# Tuning a minibinder against RaiA, one residue at a time

The target is the ribosome-associated translation inhibitor RaiA from Fulvivirga.

Target sequence: MKTDIQTVGFTANQELLDFVDDRLKHLTKLDDQITGVDVYLKTVYNDHDETKVCEIKVFLPGPTLFAEFQSESFRESIMEVVDKLKRQIKKRKDIQQEKR

Starting binder sequence: MPFRFILDRERDDDGSTFTVSNAAGESIFTTFVADDEDPGRELRAGLRFNLGDPDRAYPDDPALRAAARAAYERVARLARSMDANERVYVQ

Modelled complex:
Amino acid sequence: MKTDIQTVGFTANQELLDFVDDRLKHLTKLDDQITGVDVYLKTVYNDHDETKVCEIKVFLPGPTLFAEFQSESFRESIMEVVDKLKRQIKKRKDIQQEKR
Amino acid sequence: MPFRFILDRERDDDGSTFTVSNAAGESIFTTFVADDEDPGRELRAGLRFNLGDPDRAYPDDPALRAAARAAYERVARLARSMDANERVYVQ
Repeated sequence: MKTDIQTVGFTANQELLDFVDDRLKHLTKLDDQITGVDVYLKTVYNDHDETKVCEIKVFLPGPTLFAEFQSESFRESIMEVVDKLKRQIKKRKDIQQEKR
Repeated sequence: MPFRFILDRERDDDGSTFTVSNAAGESIFTTFVADDEDPGRELRAGLRFNLGDPDRAYPDDPALRAAARAAYERVARLARSMDANERVYVQ
């Protein structure tokens, strides 16, 4: 599985990058058909405050899975995006098993 | 008429899974939107990420650019008003 992590508007430390890698392992454990994951971590300056955005795109046979979330922390945003993707992966696997 | 979509909403416990497809019925992407989130914002983000930002995709074609923006906006509006487990054809 190919993983690409890009950051925009800030420099990620190794602890944050390791956290992303650890959370992504939860996705690959659920479905071995995942061929790649693109992760974008961004800071966005809206209204009054800086927000931390995570966007993740998961490549696998069939439709590409997408999720995003923004909050006050990257860790929170990453956790929520991974949770959204896990729900989509589990539903996809259930449908595939029913067709067999 | 190149910007026609099919939207599907599938209700779950605390949110919905939306699938956006082209007019031929081929899926472009799926995403999960929690009940406290704006499905219009989420689907617009997904369209931009998967099909591109209209401003970058059509820099020299204002009519096509405007058509793409309007289509993304129609998707957003309809996503906010869809019933659970509904399919909508976006013209």

All structures and outcomes described here are computed predictions, plausible but not checked by experiment.

## Round 1: Glu37 to Ile

Changing the binder's Glu37 to Ile ranks worse than the starting design, our first reference. From its loop, Glu37 forms a salt bridge with the target's Lys84. Isoleucine has no charge to offer the lysine, which may be the problem, though the variant cannot be placed reliably on the target. Glu37 stays.

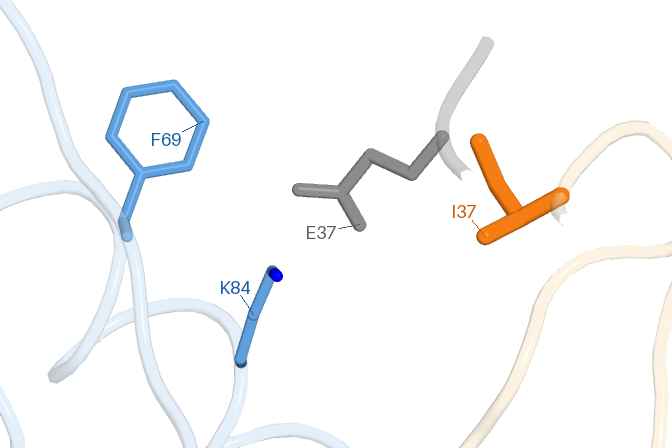
Glu37 to Ile, with the old side chain in gray, the new one in orange, and the target's Phe69 and Lys84 in blue. Only one of the repeated predictions is pictured each time, with dashes for its possible hydrogen bonds; the discussion ignores those that don't recur across predictions.

## Round 2: Glu10 to Gln

With Glu10 to Gln, in the binder's first strand, predicted binding is essentially unchanged. The glutamate makes a salt bridge with the target's Lys91, while the neutral glutamine only grazes it. This charge pair seems to contribute little, and the reference stands.

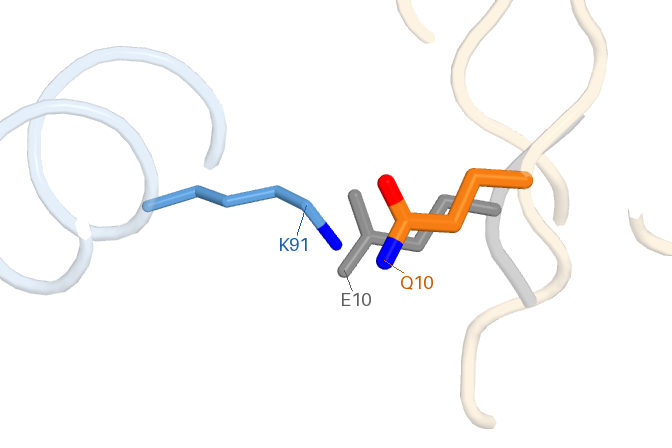
Glu10 to Gln beside the target's Lys91.

## Round 3: Ala45 to Lys

The modelled interaction gets weaker when Ala45, in the binder's first helix, becomes Lys. Alanine rests its methyl group against the target's Phe66, where a long, charged side chain probably fits poorly. No dependable bound arrangement emerges to confirm this, and the change is dropped.

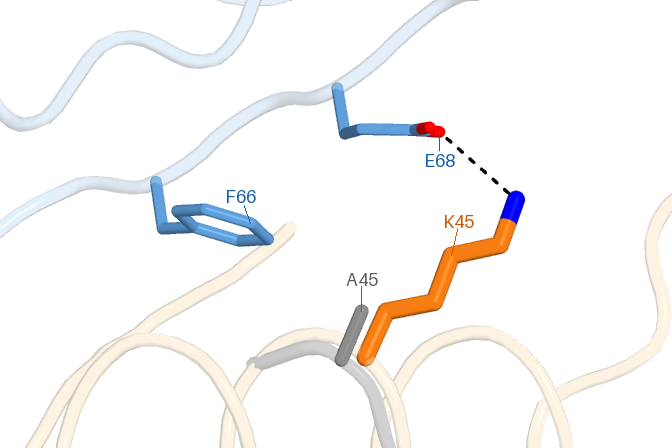
Ala45 to Lys near the target's Phe66 and Glu68.

## Round 4: Gly46 to Met

Next along the helix, Gly46 to Met ranks worse. Glycine lies at the very edge of contact with the target's Phe66, and with methionine the binder's placement becomes uncertain. There may simply be no room for a large side chain, so Gly46 remains.

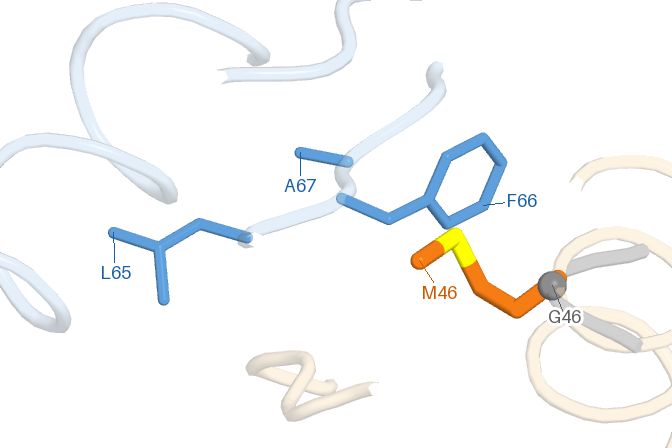
Gly46 to Met, overlaid on the reference pose, with the target's Leu65, Phe66 and Ala67.

## Round 5: Phe49 to Met

Phe49 to Met, in the same helix, makes the modelled interaction much stronger. Phenylalanine lies against the target's Tyr40, Lys57 and Phe66. Methionine keeps both aromatic neighbours, reaches the target's Glu55, and hydrogen bonds through its backbone to Lys57. Elsewhere, the binder's Ile28 gains a backbone-to-backbone hydrogen bond with the target's Thr64, and the binder's Phe29 settles against that same threonine.

A flexible hydrophobic chain may suit this surface better than a rigid ring, letting the two proteins' strands pair more fully. This variant becomes the reference.

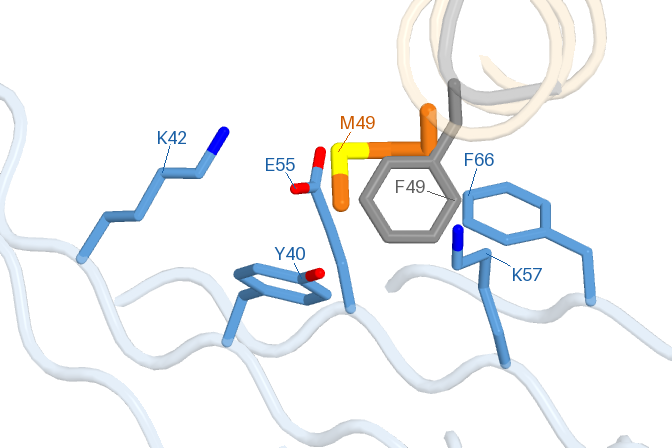
Phe49 to Met among the target's Tyr40, Lys42, Glu55, Lys57 and Phe66.

## Round 6: Thr30 to Leu

Predicted binding is reduced by Thr30 to Leu, in the binder's third strand. Both residues touch the target's Pro63 and pair with the backbone of its Thr64 and Phe66, but only threonine hydrogen bonds to its Gln88. The binder also loses the bond from Thr31's backbone to Gln88, and Glu10's packing against the target's Lys91. The hydroxyl looks important, and Thr30 is retained.

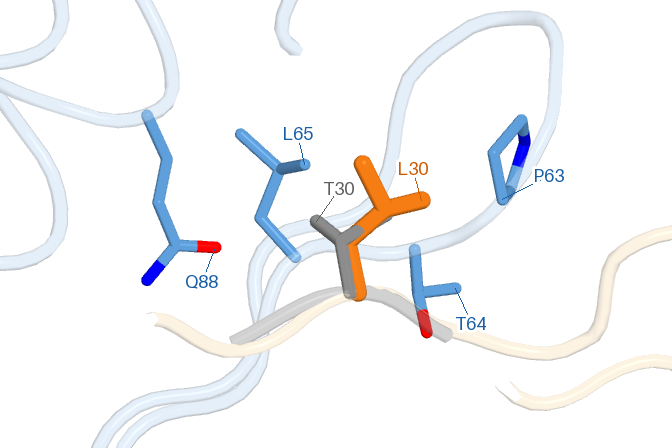
Thr30 to Leu with the target's Pro63, Thr64, Leu65 and Gln88.

## Round 7: Ser27 to Pro

Ser27 to Pro, in the loop before the third strand, improves predicted binding. Either residue sits against the target's Pro63. The binder's Asn50 gains a hydrogen bond to the target's Thr64, while binder residues Phe29 and Thr30 ease away from Thr64 and Pro63, respectively.

Proline restricts the backbone and may hold the loop in a shape suited to strand pairing. Pro27 joins Met49 in the reference.

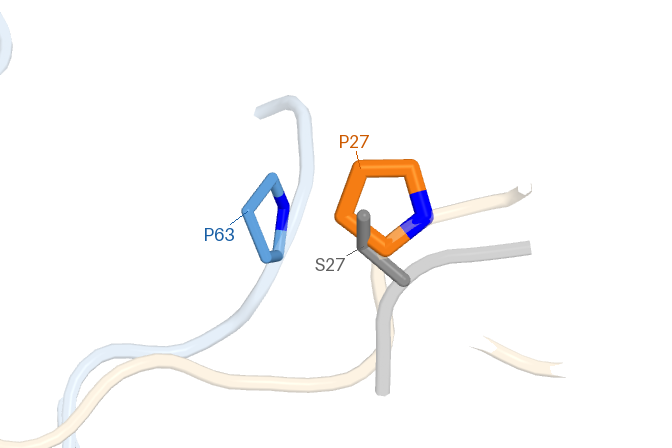
Ser27 to Pro next to the target's Pro63.

## Round 8: Asp14 to Tyr

The design ranks about the same with the loop change Asp14 to Tyr. A salt bridge to the target's Arg87 gives way to packing against that arginine. Aromatic rings can lie favorably along arginine side chains, so one contact may compensate for the other. The reference keeps Asp14.

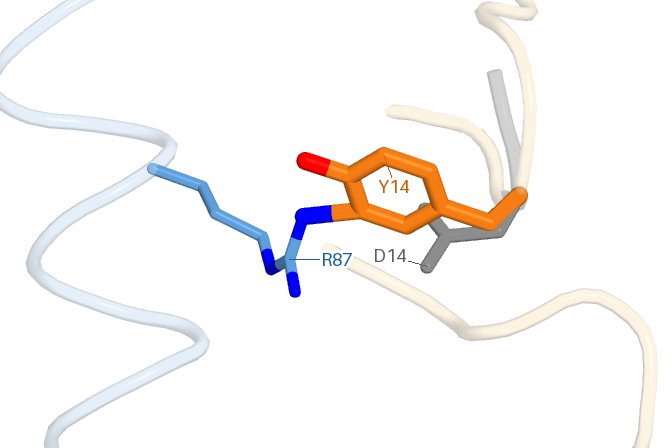
Asp14 to Tyr beside the target's Arg87.

## Round 9: Met49 to Glu

Changing Met49 to Glu weakens the modelled interaction. Glutamate finds a salt bridge with the target's Lys42, but loses contact with its Tyr40 and brings a negative charge close to its Glu55. The bond from the binder's Asn50 to the target's Thr64 also disappears. Repulsion and poorer hydrophobic packing probably outweigh the new charge pair, so Met49 stays.

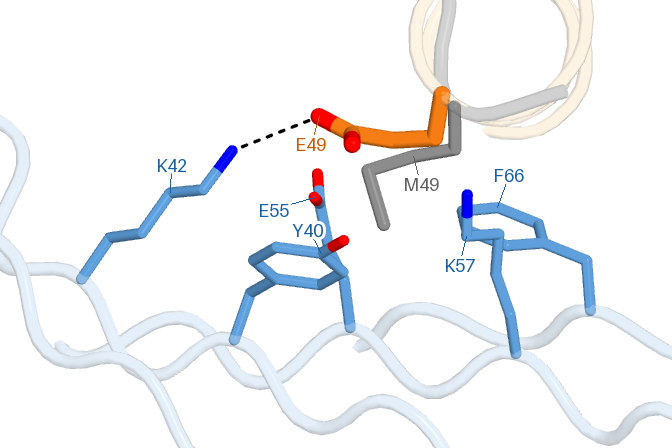
Met49 to Glu among the target's Tyr40, Lys42, Glu55, Lys57 and Phe66.

## Round 10: Thr30 to Gln

Thr30 to Gln ranks far worse than the reference. Glutamine preserves the backbone pairing and leans on the target's Pro63 and Leu65, but binder positions 30 and 31 both lose their hydrogen bonds to the target's Gln88. Packing against its Lys91 loosens too. Polarity alone is apparently not enough: glutamine may be too long to bond where threonine does. The change is set aside.

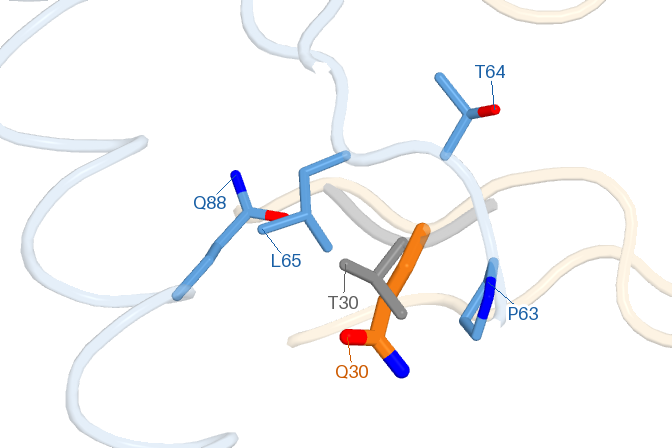
Thr30 to Gln with the target's Pro63, Thr64, Leu65 and Gln88.

## Round 11: Thr31 to Lys

One residue along, Thr31 to Lys reduces predicted binding. Like threonine, lysine touches the target's Phe66 and bonds to its backbone, but the hydrogen bond to the target's Gln88 becomes simple packing.

The whole binder shifts. Its Asp14 leaves the target's Arg87 for Lys91, and its Glu10 loses hold of that lysine. The longer, charged side chain seems to fit only by disturbing other contacts, and Thr31 remains.

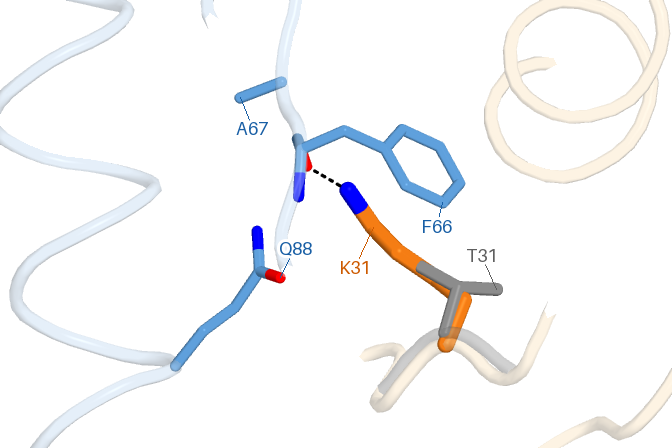
Thr31 to Lys, with the earlier binder overlaid on the new pose, near the target's Phe66, Ala67 and Gln88.

## Round 12: Pro27 to Ile

The modelled interaction gets much weaker with Pro27 to Ile. Isoleucine still meets the target's Pro63, yet the binder's Ile28 and Asn50 both lose their hydrogen bonds to the target's Thr64. Since serine, proline and isoleucine all reach Pro63, proline's advantage probably lies in backbone shape. It keeps its place.

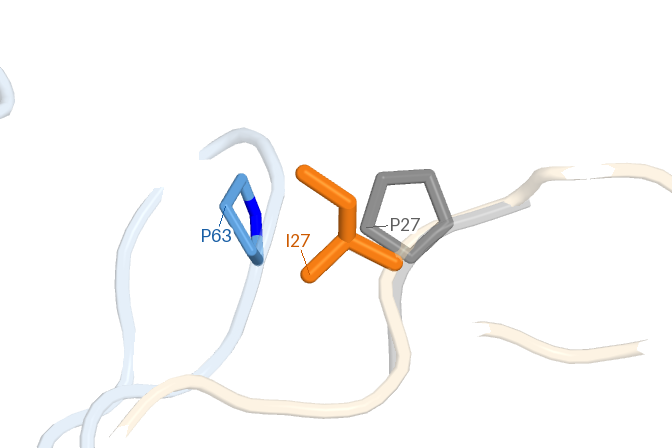
Pro27 to Ile next to the target's Pro63.

## Round 13: Thr30 to Tyr

Predicted binding is sharply reduced when Thr30 becomes Tyr. Like glutamine, tyrosine lies against the target's Pro63 and Leu65 with the backbone pairing intact, while hydrogen bonds to its Gln88 and packing against its Lys91 are lost. Three chemically different, larger replacements now give up Gln88, suggesting a need for a short side chain with a hydroxyl. Thr30 stays.

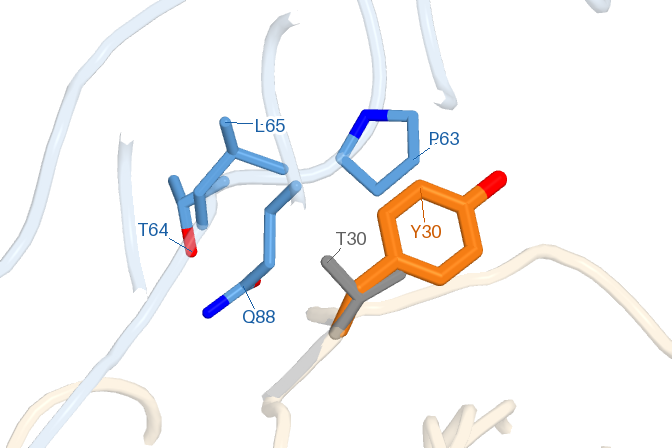
Thr30 to Tyr with the target's Pro63, Thr64, Leu65 and Gln88.

## Round 14: Ala45 to Ser

Ala45 to Ser leaves predicted binding about level. Serine contacts the target's Phe66 just as alanine does. Taken with the lysine result, this suggests that the position tolerates some polarity if the side chain is small. The reference keeps alanine.

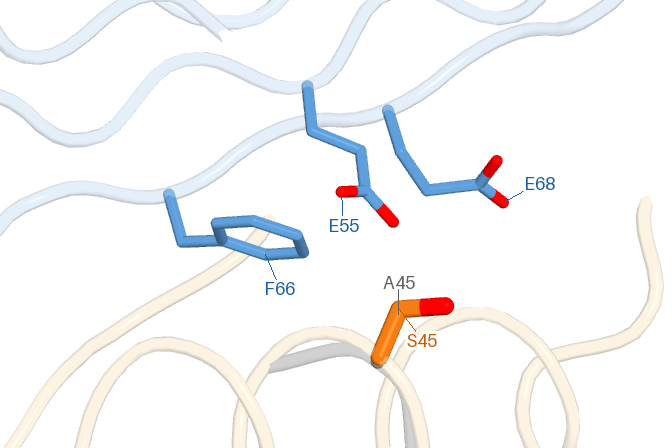
Ala45 to Ser near the target's Glu55, Phe66 and Glu68.

## Round 15: Phe29 to Leu

In the third strand, Phe29 to Leu ranks far worse. Phenylalanine only brushes the target's Pro63, Thr64 and Phe66, and leucine still brushes the first two, so direct contacts hardly explain the drop. However, the binder's Thr30 and Thr31 lose their hydrogen bonds to the target's Gln88. The ring may help position its own strand, and it is retained.

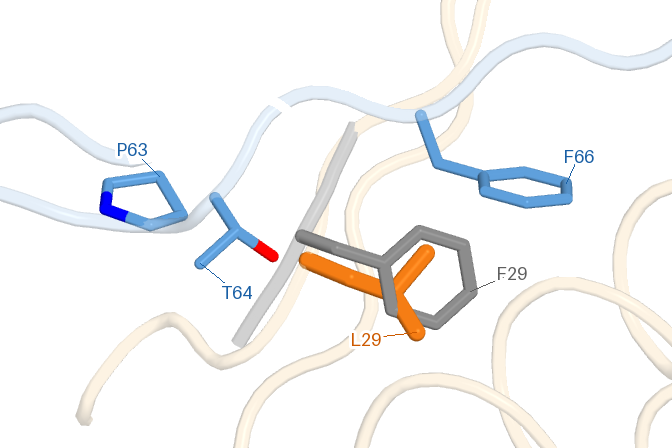
Phe29 to Leu near the target's Pro63, Thr64 and Phe66.

## Round 16: Glu42 to Ala

Back in the first helix, Glu42 to Ala strengthens the modelled interaction. Glutamate forms a salt bridge with the target's Lys84 and a hydrogen bond to the backbone of its Glu68, but also sits near Glu68's negative side chain. Alanine gives up both bonds and simply rests against Glu68. Relief from repulsion plausibly more than covers the loss, and Ala42 enters the reference.

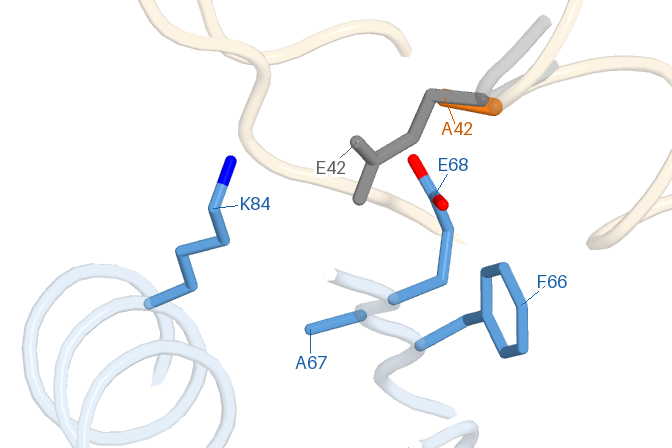
Glu42 to Ala with the target's Phe66, Ala67, Glu68 and Lys84.

## Round 17: Thr17 to Tyr

Thr17 to Tyr, in the second strand, makes no real difference to the ranking. Threonine scarcely reaches the target's Lys91, whereas tyrosine lies against both that lysine and the target's Gln88. Extra contact with these flexible, polar side chains seems to be worth little, and the change is not carried forward.

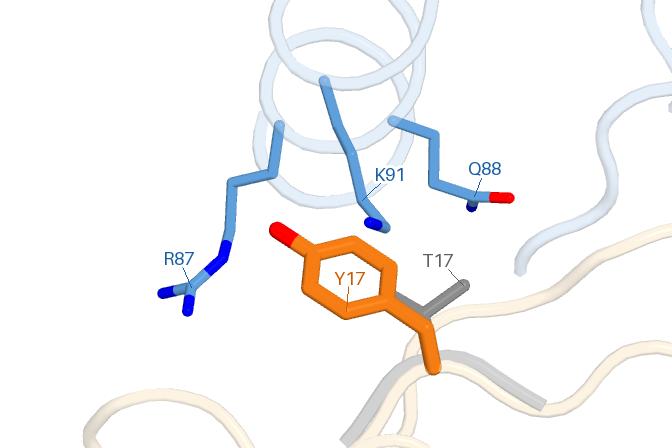
Thr17 to Tyr near the target's Arg87, Gln88 and Lys91.

## The resulting design

The best design combines Ser27 to Pro, Glu42 to Ala and Phe49 to Met. It ranks far better than the start, and its interface is predicted with confidence.

Final binder sequence: MPFRFILDRERDDDGSTFTVSNAAGEPIFTTFVADDEDPGRALRAGLRMNLGDPDRAYPDDPALRAAARAAYERVARLARSMDANERVYVQ

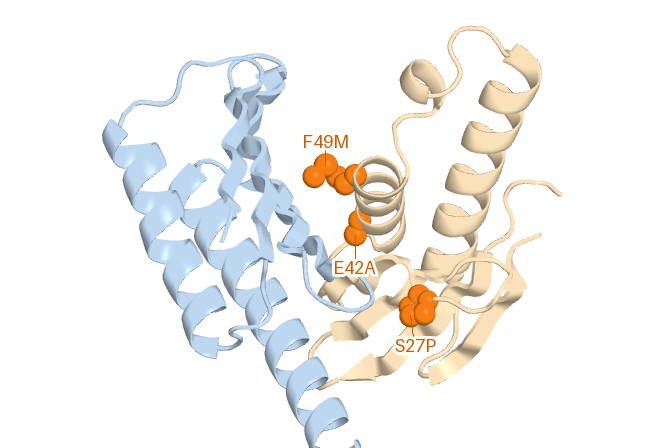
The final complex, with the target in pale blue, the binder in pale orange, and side chains that differ from the start as orange spheres.

## What RaiA wants from a binder

The predictions favor a binder strand that pairs, through Ile28 and Thr30, with the target's backbone at Thr64 and Phe66. Threonines at binder positions 30 and 31 preserve hydrogen bonds to the target's Gln88, which every larger replacement tried there loses. A rigid Pro27 and an aromatic Phe29 appear to hold this strand in place.

On the binder's helix, the predictions favor small residues at 42, 45 and 46, and a flexible, hydrophobic Met49 against the target's Tyr40 and Phe66. They disfavor long side chains at 45 and 46, and glutamates at 42 and 49, which face the target's Glu68 and Glu55.

Elsewhere, acidic binder residues meet the target's Lys84, Arg87 and Lys91. Glu37, paired with Lys84, looks worth keeping, while Glu10 and Asp14 each tolerate the neutral replacement tried with little effect on predicted binding.